# Varying a minibinder against an Enterobacterales DUF2622 protein

The binder covered a largely helical surface of a DUF2622 domain-containing protein from Enterobacterales. Nonpolar side chains from two helices, a strand and an adjoining loop formed the middle of this patch, with charged and polar groups around its rim.

Target sequence: MANFLVRVELYDASSEHYDDLYERMRAIGFHKEVNQGGKTYDLPTGTYVGTFNVDSLAVRIMVSAIADQLSSKAASVFTCSFDDWSAYLYTSS

Starting minibinder, 66 residues long: SIDAMIAALAFFLQLWAKMDHPDFKAIFNEFLDALKKKEFFKKRKSIKRKLKKFGKDHPQYAKLVQ

This is the structural model for those sequences.
């Protein structure tokens, strides 16, 4: 199992398209939050985390499949596994 | 439909976390290749048949692949 960070940029997309992207990502096990110190923090728009037992190429292929249909051209998708992270983010809610 | 593809993604990811069998991994890799080539809807029924056959051939995993 590895933690993956995924950043997606949709082209010519509205806020509604990014809402739809989140629903698709959530359906396959990604979330748009991180937890630290008992609190939940929101990642920036188009940024997701999830824990999977597949490699980064598989993650990229799956994310491209759901994101490309919301974008005027193939979405930009970056993913990497991570262990250590730091952030300055706003709390969820 | 896109909903069918998303459901298939979620299903395969859950199975991948729970089983370690070379025949299943081959089916998952075929699914990923279909996604990469934008051929999911063309290959959907073939992949589904292979997954059903996998469940019949391996009763210990049959409930997981339903």
């Amino acid at each position: 199992m590895a933690n993956f960070l995924v950043r997606v940029e949709l082209y010519d997309a509205s806020s509604e398209h990014y809402d739809d992207l989140y629903e698709r990502m959530r359906a396959i096990g990604f979330h748009k939050e991180v937890n630290q110190g008992g609190k939940t923090y929101d990642l920036p728009t188009g940024t997701y985390v999830g824990t999977f037992n597949v490699d980064s190429l598989a993650v990229r292929i799956m994310v491209s499949a759901i994101a490309d249909q919301l974008s005027s051209k193939a979405a930009s998708v970056f993913t990497c596994s991570f262990d250590d992270w730091s952030a300055y983010l706003y709390t969820s809610s | 439909s896109i909903d069918a593809m998303i459901a298939a993604l979620a299903f395969f990811l859950q199975l991948w976390a729970k089983m370690d069998h070379p025949d299943f991994k081959a089916i998952f890799n075929e699914f990923l290749d279909a996604l990469k080539k934008k051929e999911f809807f063309k290959k959907r029924k073939s992949i589904k048949r292979k997954l059903k056959k996998f469940g019949k051939d391996h009763p210990q995993y049959a409930k997981l692949v339903q």

In the starting design, binder helix 1 ran from target Arg24 and Gln69, across Ile28 and Met62, to the loop bearing Asn53 and Val54. Binder helix 2 lay along target Ala58, Ile61, Met62 and Ala65. All structures and outcomes here were computed rather than measured, and reflect how a model judged each predicted interface. Each variant was built on and compared with the current lead, initially the starting design.

## 1. Ile2→Glu

The Ile2→Glu variant was far less likely to bind, by the model. Near the start of binder helix 1, Ile2 had rested against target Arg24 and Gln69; with glutamate there, the binder could not be placed reliably. A nearby arginine can make an acid look attractive, but its long hydrocarbon stem may have served here as a nonpolar surface.

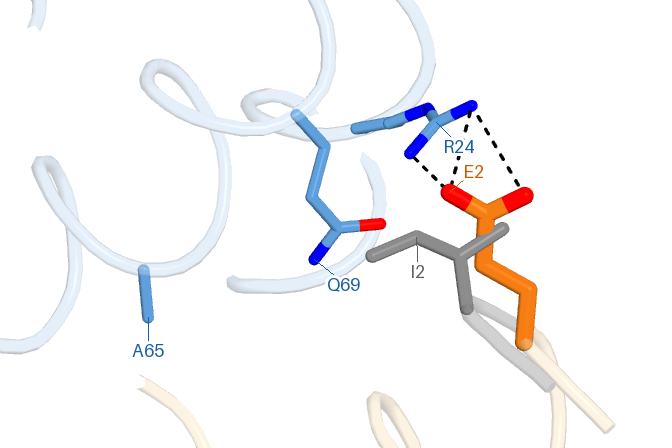
Ile2→Glu beside target Arg24, Ala65 and Gln69, with the old side chain in gray, the new one in orange and target residues in blue. Dashes in these pictures mark polar contacts in a single prediction; the text goes by what most predictions agree on, which may be fewer bonds.

## 2. Lys36→Leu

Lys36→Leu underperformed badly in silico. The lysine, on binder helix 2, had leaned on target Ile61, and the variant had no dependable binding mode. Leucine might seem a natural partner for isoleucine, but this position lay at the rim, near target Arg60, where a side chain with a water-friendly tip was probably more suitable.

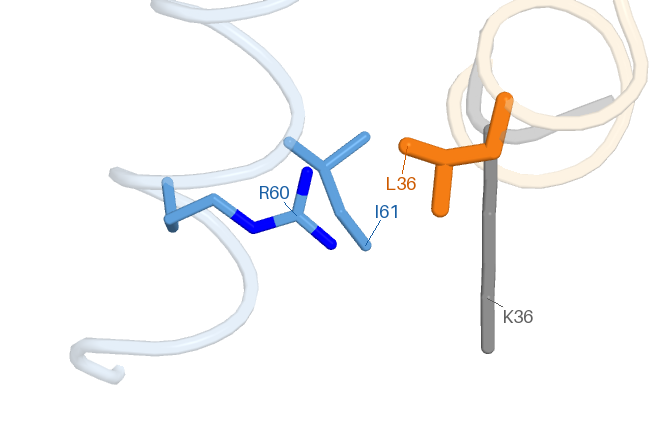
Lys36→Leu near target Arg60 and Ile61, with the variant laid onto the earlier design's pose.

## 3. Leu13→Phe + Phe28→Tyr

With Leu13→Phe + Phe28→Tyr, the model judged binding much less likely. Leu13 of binder helix 1 had nestled among target Ile28, Phe52 and Met62, while Phe28 of helix 2 met target Val54. The variant's placement was uncertain. Extra bulk or a hydroxyl in nonpolar surroundings could have been responsible, and the pairing left that open.

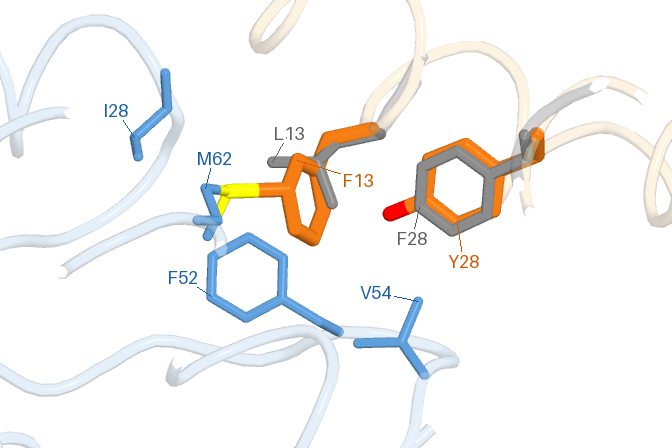
Leu13→Phe + Phe28→Tyr with target Ile28, Phe52, Val54 and Met62.

## 4. Leu13→Glu

Leu13→Glu fell far behind the current lead in silico. No convincing complex remained once the binder lost the leucine that touched target Ile28, Phe52 and Met62. Burying a carboxylate means stripping away its water, and these nonpolar residues presumably offered nothing in return.

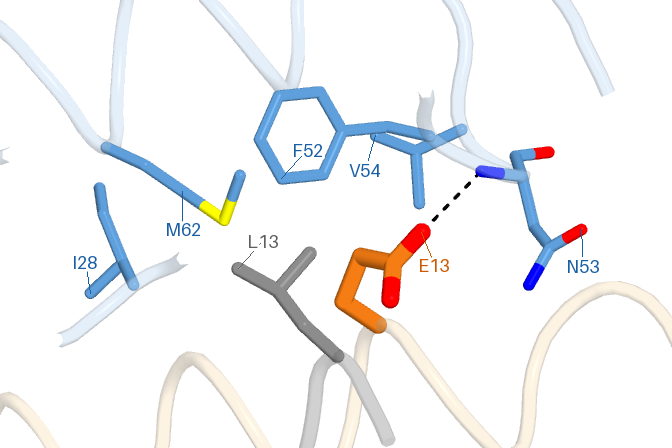
Leu13→Glu among target Ile28, Phe52, Asn53, Val54 and Met62.

## 5. Met5→Glu + Ala10→Leu

Combining Met5→Glu + Ala10→Leu sharply lowered the predicted likelihood of binding. On binder helix 1, Met5 had covered target Ala65 and Ile66, whereas Ala10 only grazed target Ala27 and Ile28. The model could not settle on an arrangement for the variant. A charge facing nonpolar residues was a plausible cause, although the added leucine could not be cleared.

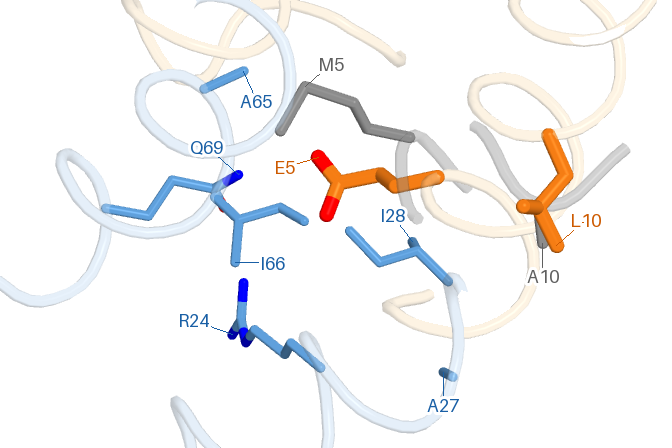
Met5→Glu + Ala10→Leu with target residues including Ala27, Ile28, Ala65 and Ile66.

## 6. Leu13→Tyr

The model rated Leu13→Tyr far less likely to bind. Leucine's fit against target Ile28, Phe52 and Met62 gave way to an ill-defined interface. Tyrosine brings both a rigid ring and a hydroxyl that needs a hydrogen-bond partner, and either may have suited this hollow poorly.

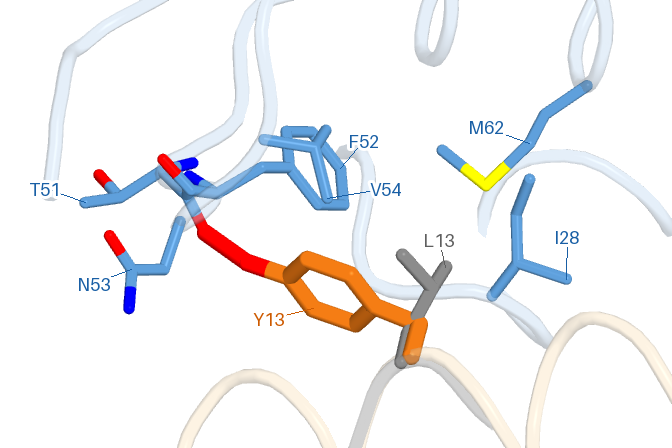
Leu13→Tyr with target residues including Ile28, Phe52, Val54 and Met62.

## 7. Leu13→Trp

Leu13→Trp underperformed by a wide margin in silico, so the starting design remained the current lead. The prediction gave no trustworthy contacts to compare with leucine's. Since tryptophan is largely nonpolar, the result suggested that size and shape also mattered in the space between target Ile28, Phe52 and Met62.

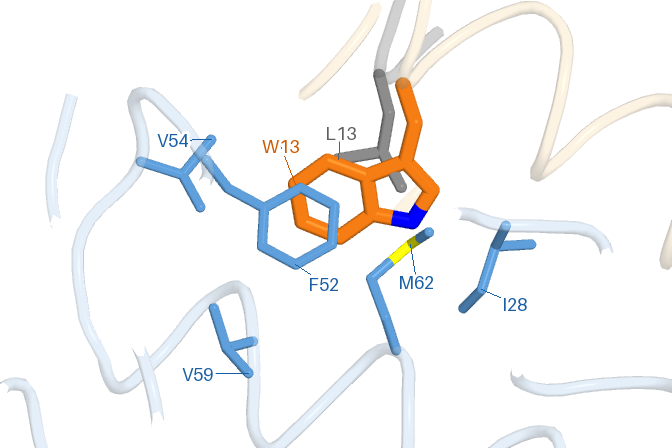
Leu13→Trp among target Ile28, Phe52, Val54, Val59 and Met62.

## 8. Ala10→Arg

The Ala10→Arg variant was far more likely to bind, by the model, and became the current lead. From binder helix 1, alanine had scarcely reached target Ala27 and Ile28. Arginine lay against both and donated a hydrogen bond to the Ala27 backbone, although binder Met5 lost touch with target Ile66.

Carbonyl oxygens near the end of a helix often lack partners within it. Arginine probably suited this spot because its tip could reach such an oxygen while its stem covered nonpolar surface.

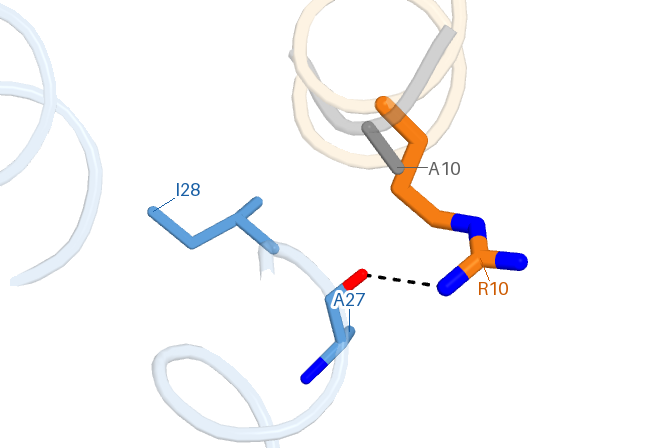
Ala10→Arg beside target Ala27 and Ile28.

## 9. Leu9→Ile

Leu9→Ile outperformed the current lead in silico and was carried forward with Arg10. At this position on binder helix 1, both isomers touched target Ile28 and Met62, so their own contacts did not explain the gain. Elsewhere, binder Leu13 gained contact with target Val54, as did binder Phe28 and Leu35 with target Met62, while Arg10 lost its packing against target Ala27 and Ile28. The binder may have settled differently around the nonpolar center.

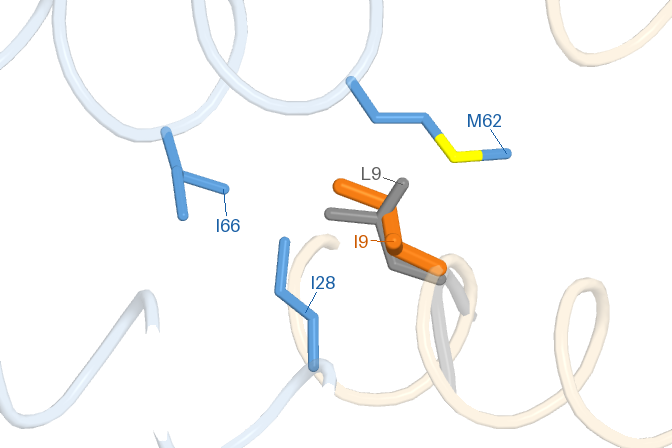
Leu9→Ile with target Ile28, Met62 and Ile66.

## 10. Trp16→Ala + Lys36→Glu

With Trp16→Ala + Lys36→Glu, the model judged binding more likely, and both mutations joined the current lead. Trp16 on binder helix 1 had lain over target Asn53 and Val54, hydrogen bonding to the backbone and side chain of Asn53. Alanine gave up those contacts and bonded to Asn53 through its own backbone.

On helix 2, Glu36 kept lysine's contact with target Ile61 and added a salt bridge to target Arg60, while binder Leu32 also reached Ile61. Replacing a like charge with an opposite one was an appealing explanation, but neither mutation was tested alone.

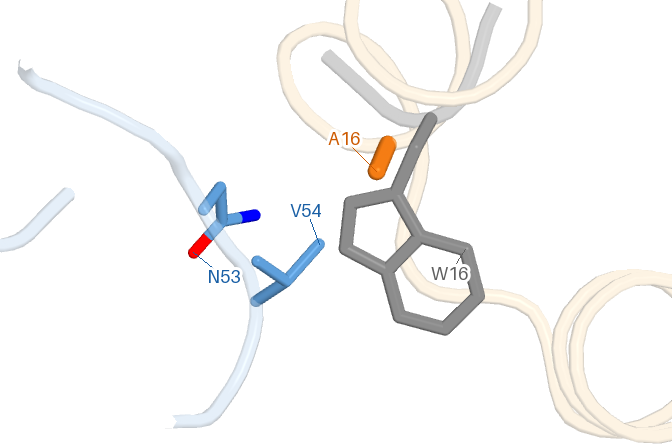
Trp16→Ala beside target Asn53 and Val54.

## 11. Phe28→Glu

Phe28→Glu made predicted binding much less likely and was dropped. The ring on binder helix 2 had spanned target Val54 and Met62, and without it the model found no credible docking. Glutamate probably both uncovered the nonpolar center and pushed an unpaired charge toward it.

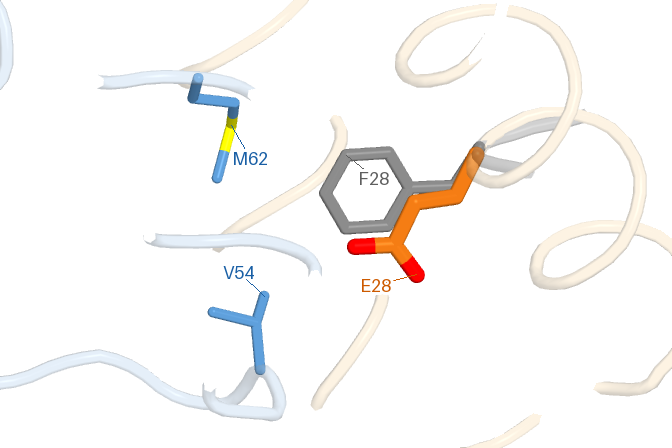
Phe28→Glu near target Val54 and Met62, with the variant superimposed on the earlier design's pose.

## 12. Ile9→Met

Ile9→Met performed about level with the current lead in silico, and isoleucine stayed. Methionine preserved the contacts from binder helix 1 to target Ile28 and Met62 and extended to Ile66, without evident benefit. Because an unbranched side chain did as well, branching alone seemed unlikely to explain isoleucine's earlier advantage over leucine.

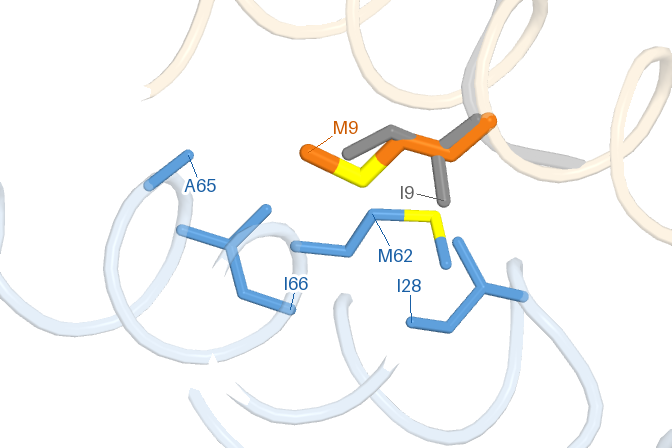
Ile9→Met with target Ile28, Met62, Ala65 and Ile66.

## 13. Ile2→Gly + Lys38→His

The pair Ile2→Gly + Lys38→His heavily underperformed in silico and was not kept. Binder Ile2 had touched target Arg24 and Gln69, and Lys38, in the loop after helix 2, had formed a salt bridge with target Asp68. The variant's position on the target was unresolved. Glycine has no side chain and tends to loosen helices, while histidine is shorter than lysine and mostly uncharged, so either could have contributed.

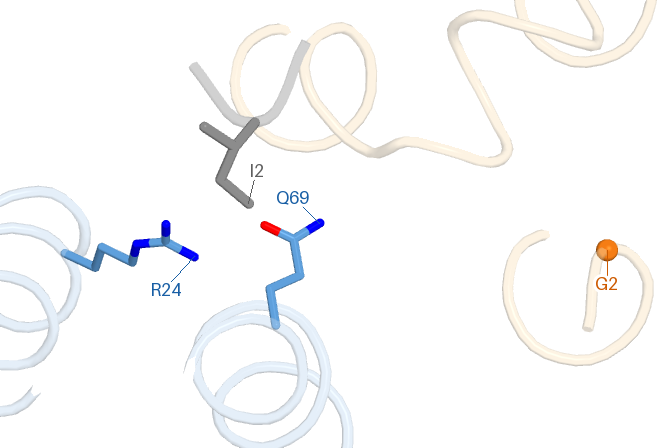
Ile2→Gly near target Arg24 and Gln69, with the variant overlaid on the earlier design's pose.

## 14. Leu13→Phe + Ala16→Gly

Leu13→Phe + Ala16→Gly was less likely to bind, by the model, and the current lead stood. On binder helix 1, Phe13 retained leucine's contacts with target Phe52, Val54 and Met62 and added Ile28, Phe30 and Val59. Binder Phe28 also reached target Ala58, and binder Phe31 reached target Met62. Gly16, however, lost the backbone hydrogen bond to target Asn53 and made no lasting contact.

Broader contact therefore did not ensure a better prediction. The ring may have strained the fit, or glycine may have destabilized the helix.

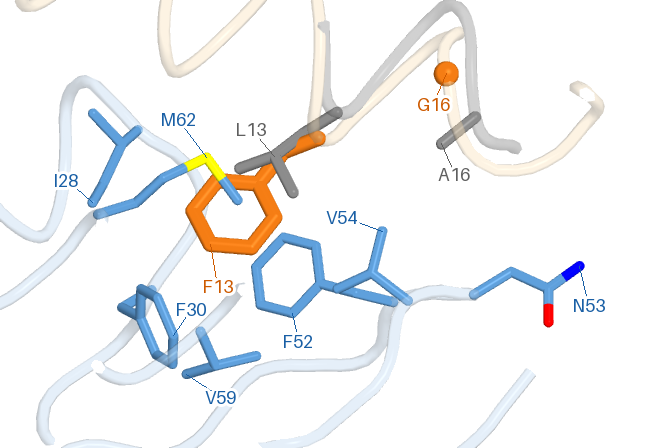
Leu13→Phe + Ala16→Gly with target Ile28, Phe30, Phe52, Asn53, Val54, Val59 and Met62.

## 15. Ala16→Ser

Ala16→Ser left the predicted likelihood of binding essentially unchanged, and alanine was retained. Both residues linked binder helix 1 to target Asn53 through their backbone. Serine's hydroxyl found no additional target partner, which probably explained the tie.

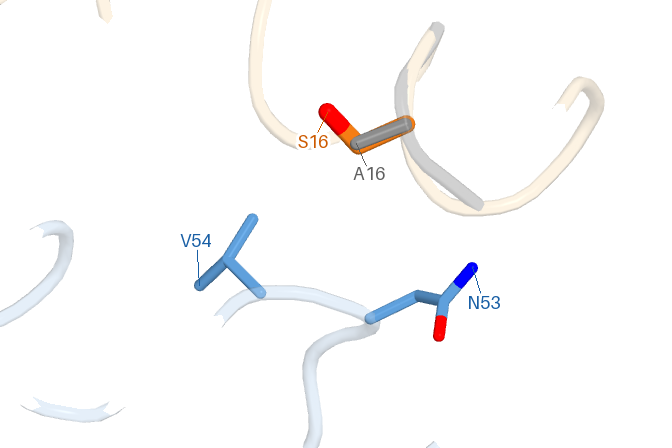
Ala16→Ser beside target Asn53 and Val54.

## 16. Met5→Tyr + Ala16→Ser

Met5→Tyr + Ala16→Ser roughly matched the current lead in silico, and neither mutation was adopted. On binder helix 1, Tyr5 sat against target Ala65 as methionine had, and Ser16 maintained the backbone bond to target Asn53. Binder Ile2 exchanged target Gln69 for Ile66. Position 5 apparently had room for a ring, perhaps because it lay toward the edge of the patch.

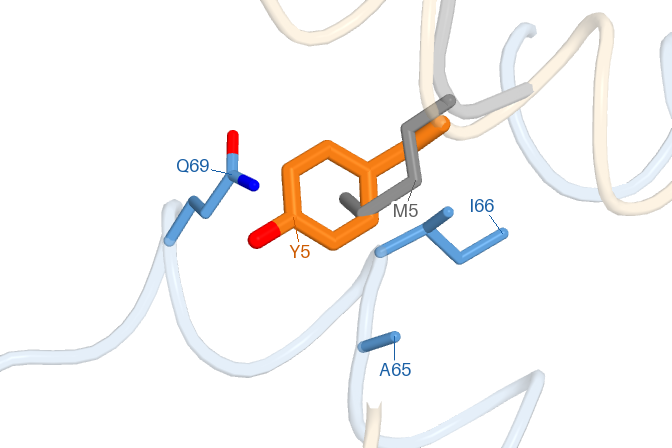
Met5→Tyr with target Ala65, Ile66 and Gln69.

## 17. Ile9→Phe

The model rated Ile9→Phe far less likely to bind, and it was set aside. Phenylalanine still met target Ile28 and Met62 from helix 1, but binder Met5 lost target Ala65, and binder Phe28 and Leu32 lost target Met62. The rigid ring seemed to act as a wedge, keeping its own contacts while displacing its neighbors.

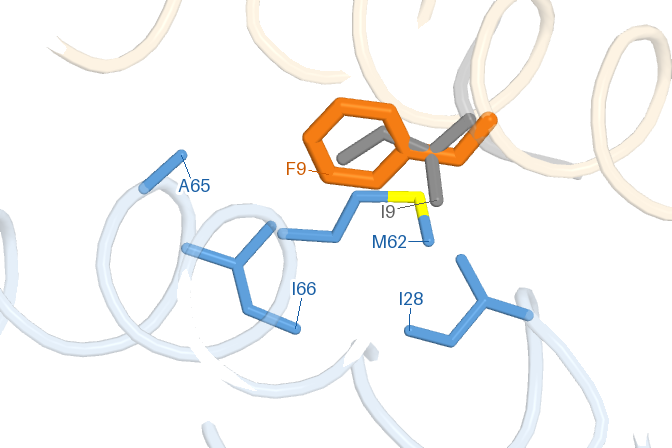
Ile9→Phe with target Ile28, Met62, Ala65 and Ile66.

## The final design

The best design carried Leu9→Ile + Ala10→Arg + Trp16→Ala + Lys36→Glu. It far outperformed the starting design in silico, and its interface was predicted with confidence.

Final sequence: SIDAMIAAIRFFLQLAAKMDHPDFKAIFNEFLDALEKKEFFKKRKSIKRKLKKFGKDHPQYAKLVQ

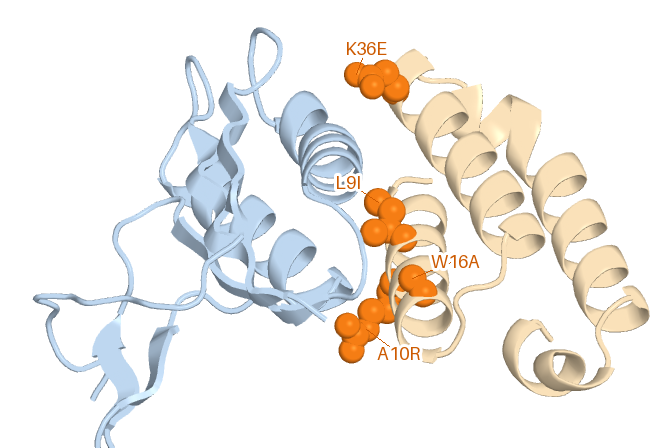
The whole final complex, with the target in pale blue, the binder in pale orange and side chains that differ from the start as orange spheres.

## What this target wanted from a binder

The predictions favored a closely fitted nonpolar center, with binder Ile9, Leu13, Phe28, Leu32 and Leu35 surrounding target Met62. Position 9 did best with isoleucine or methionine, and position 13 with leucine. Phenylalanine remained the choice at 28, while Leu32 and Leu35 were never varied. Toward the edge, isoleucine was preferred at position 2, and position 5 accepted methionine or tyrosine.

At the rim, the predictions favored polar groups with partners in reach. Binder Arg10 had the clearest individual support, although in the final complex it showed only contact with target Ile28, without its earlier hydrogen bond. Binder Glu36 and Lys38 paired with target Arg60 and Asp68, respectively, but their separate contributions were not established. Alanine or serine sufficed at position 16, where the backbone engaged target Asn53.

The model disfavored glutamate at binder positions 2, 13 and 28, leucine at 36, phenylalanine at 9, and tyrosine or tryptophan at 13. Glutamate at 5, phenylalanine at 13 and glycine at 2 or 16 were also suspect, though tested only alongside other mutations. Overall, it favored filling the center without crowding it and keeping charges at the rim.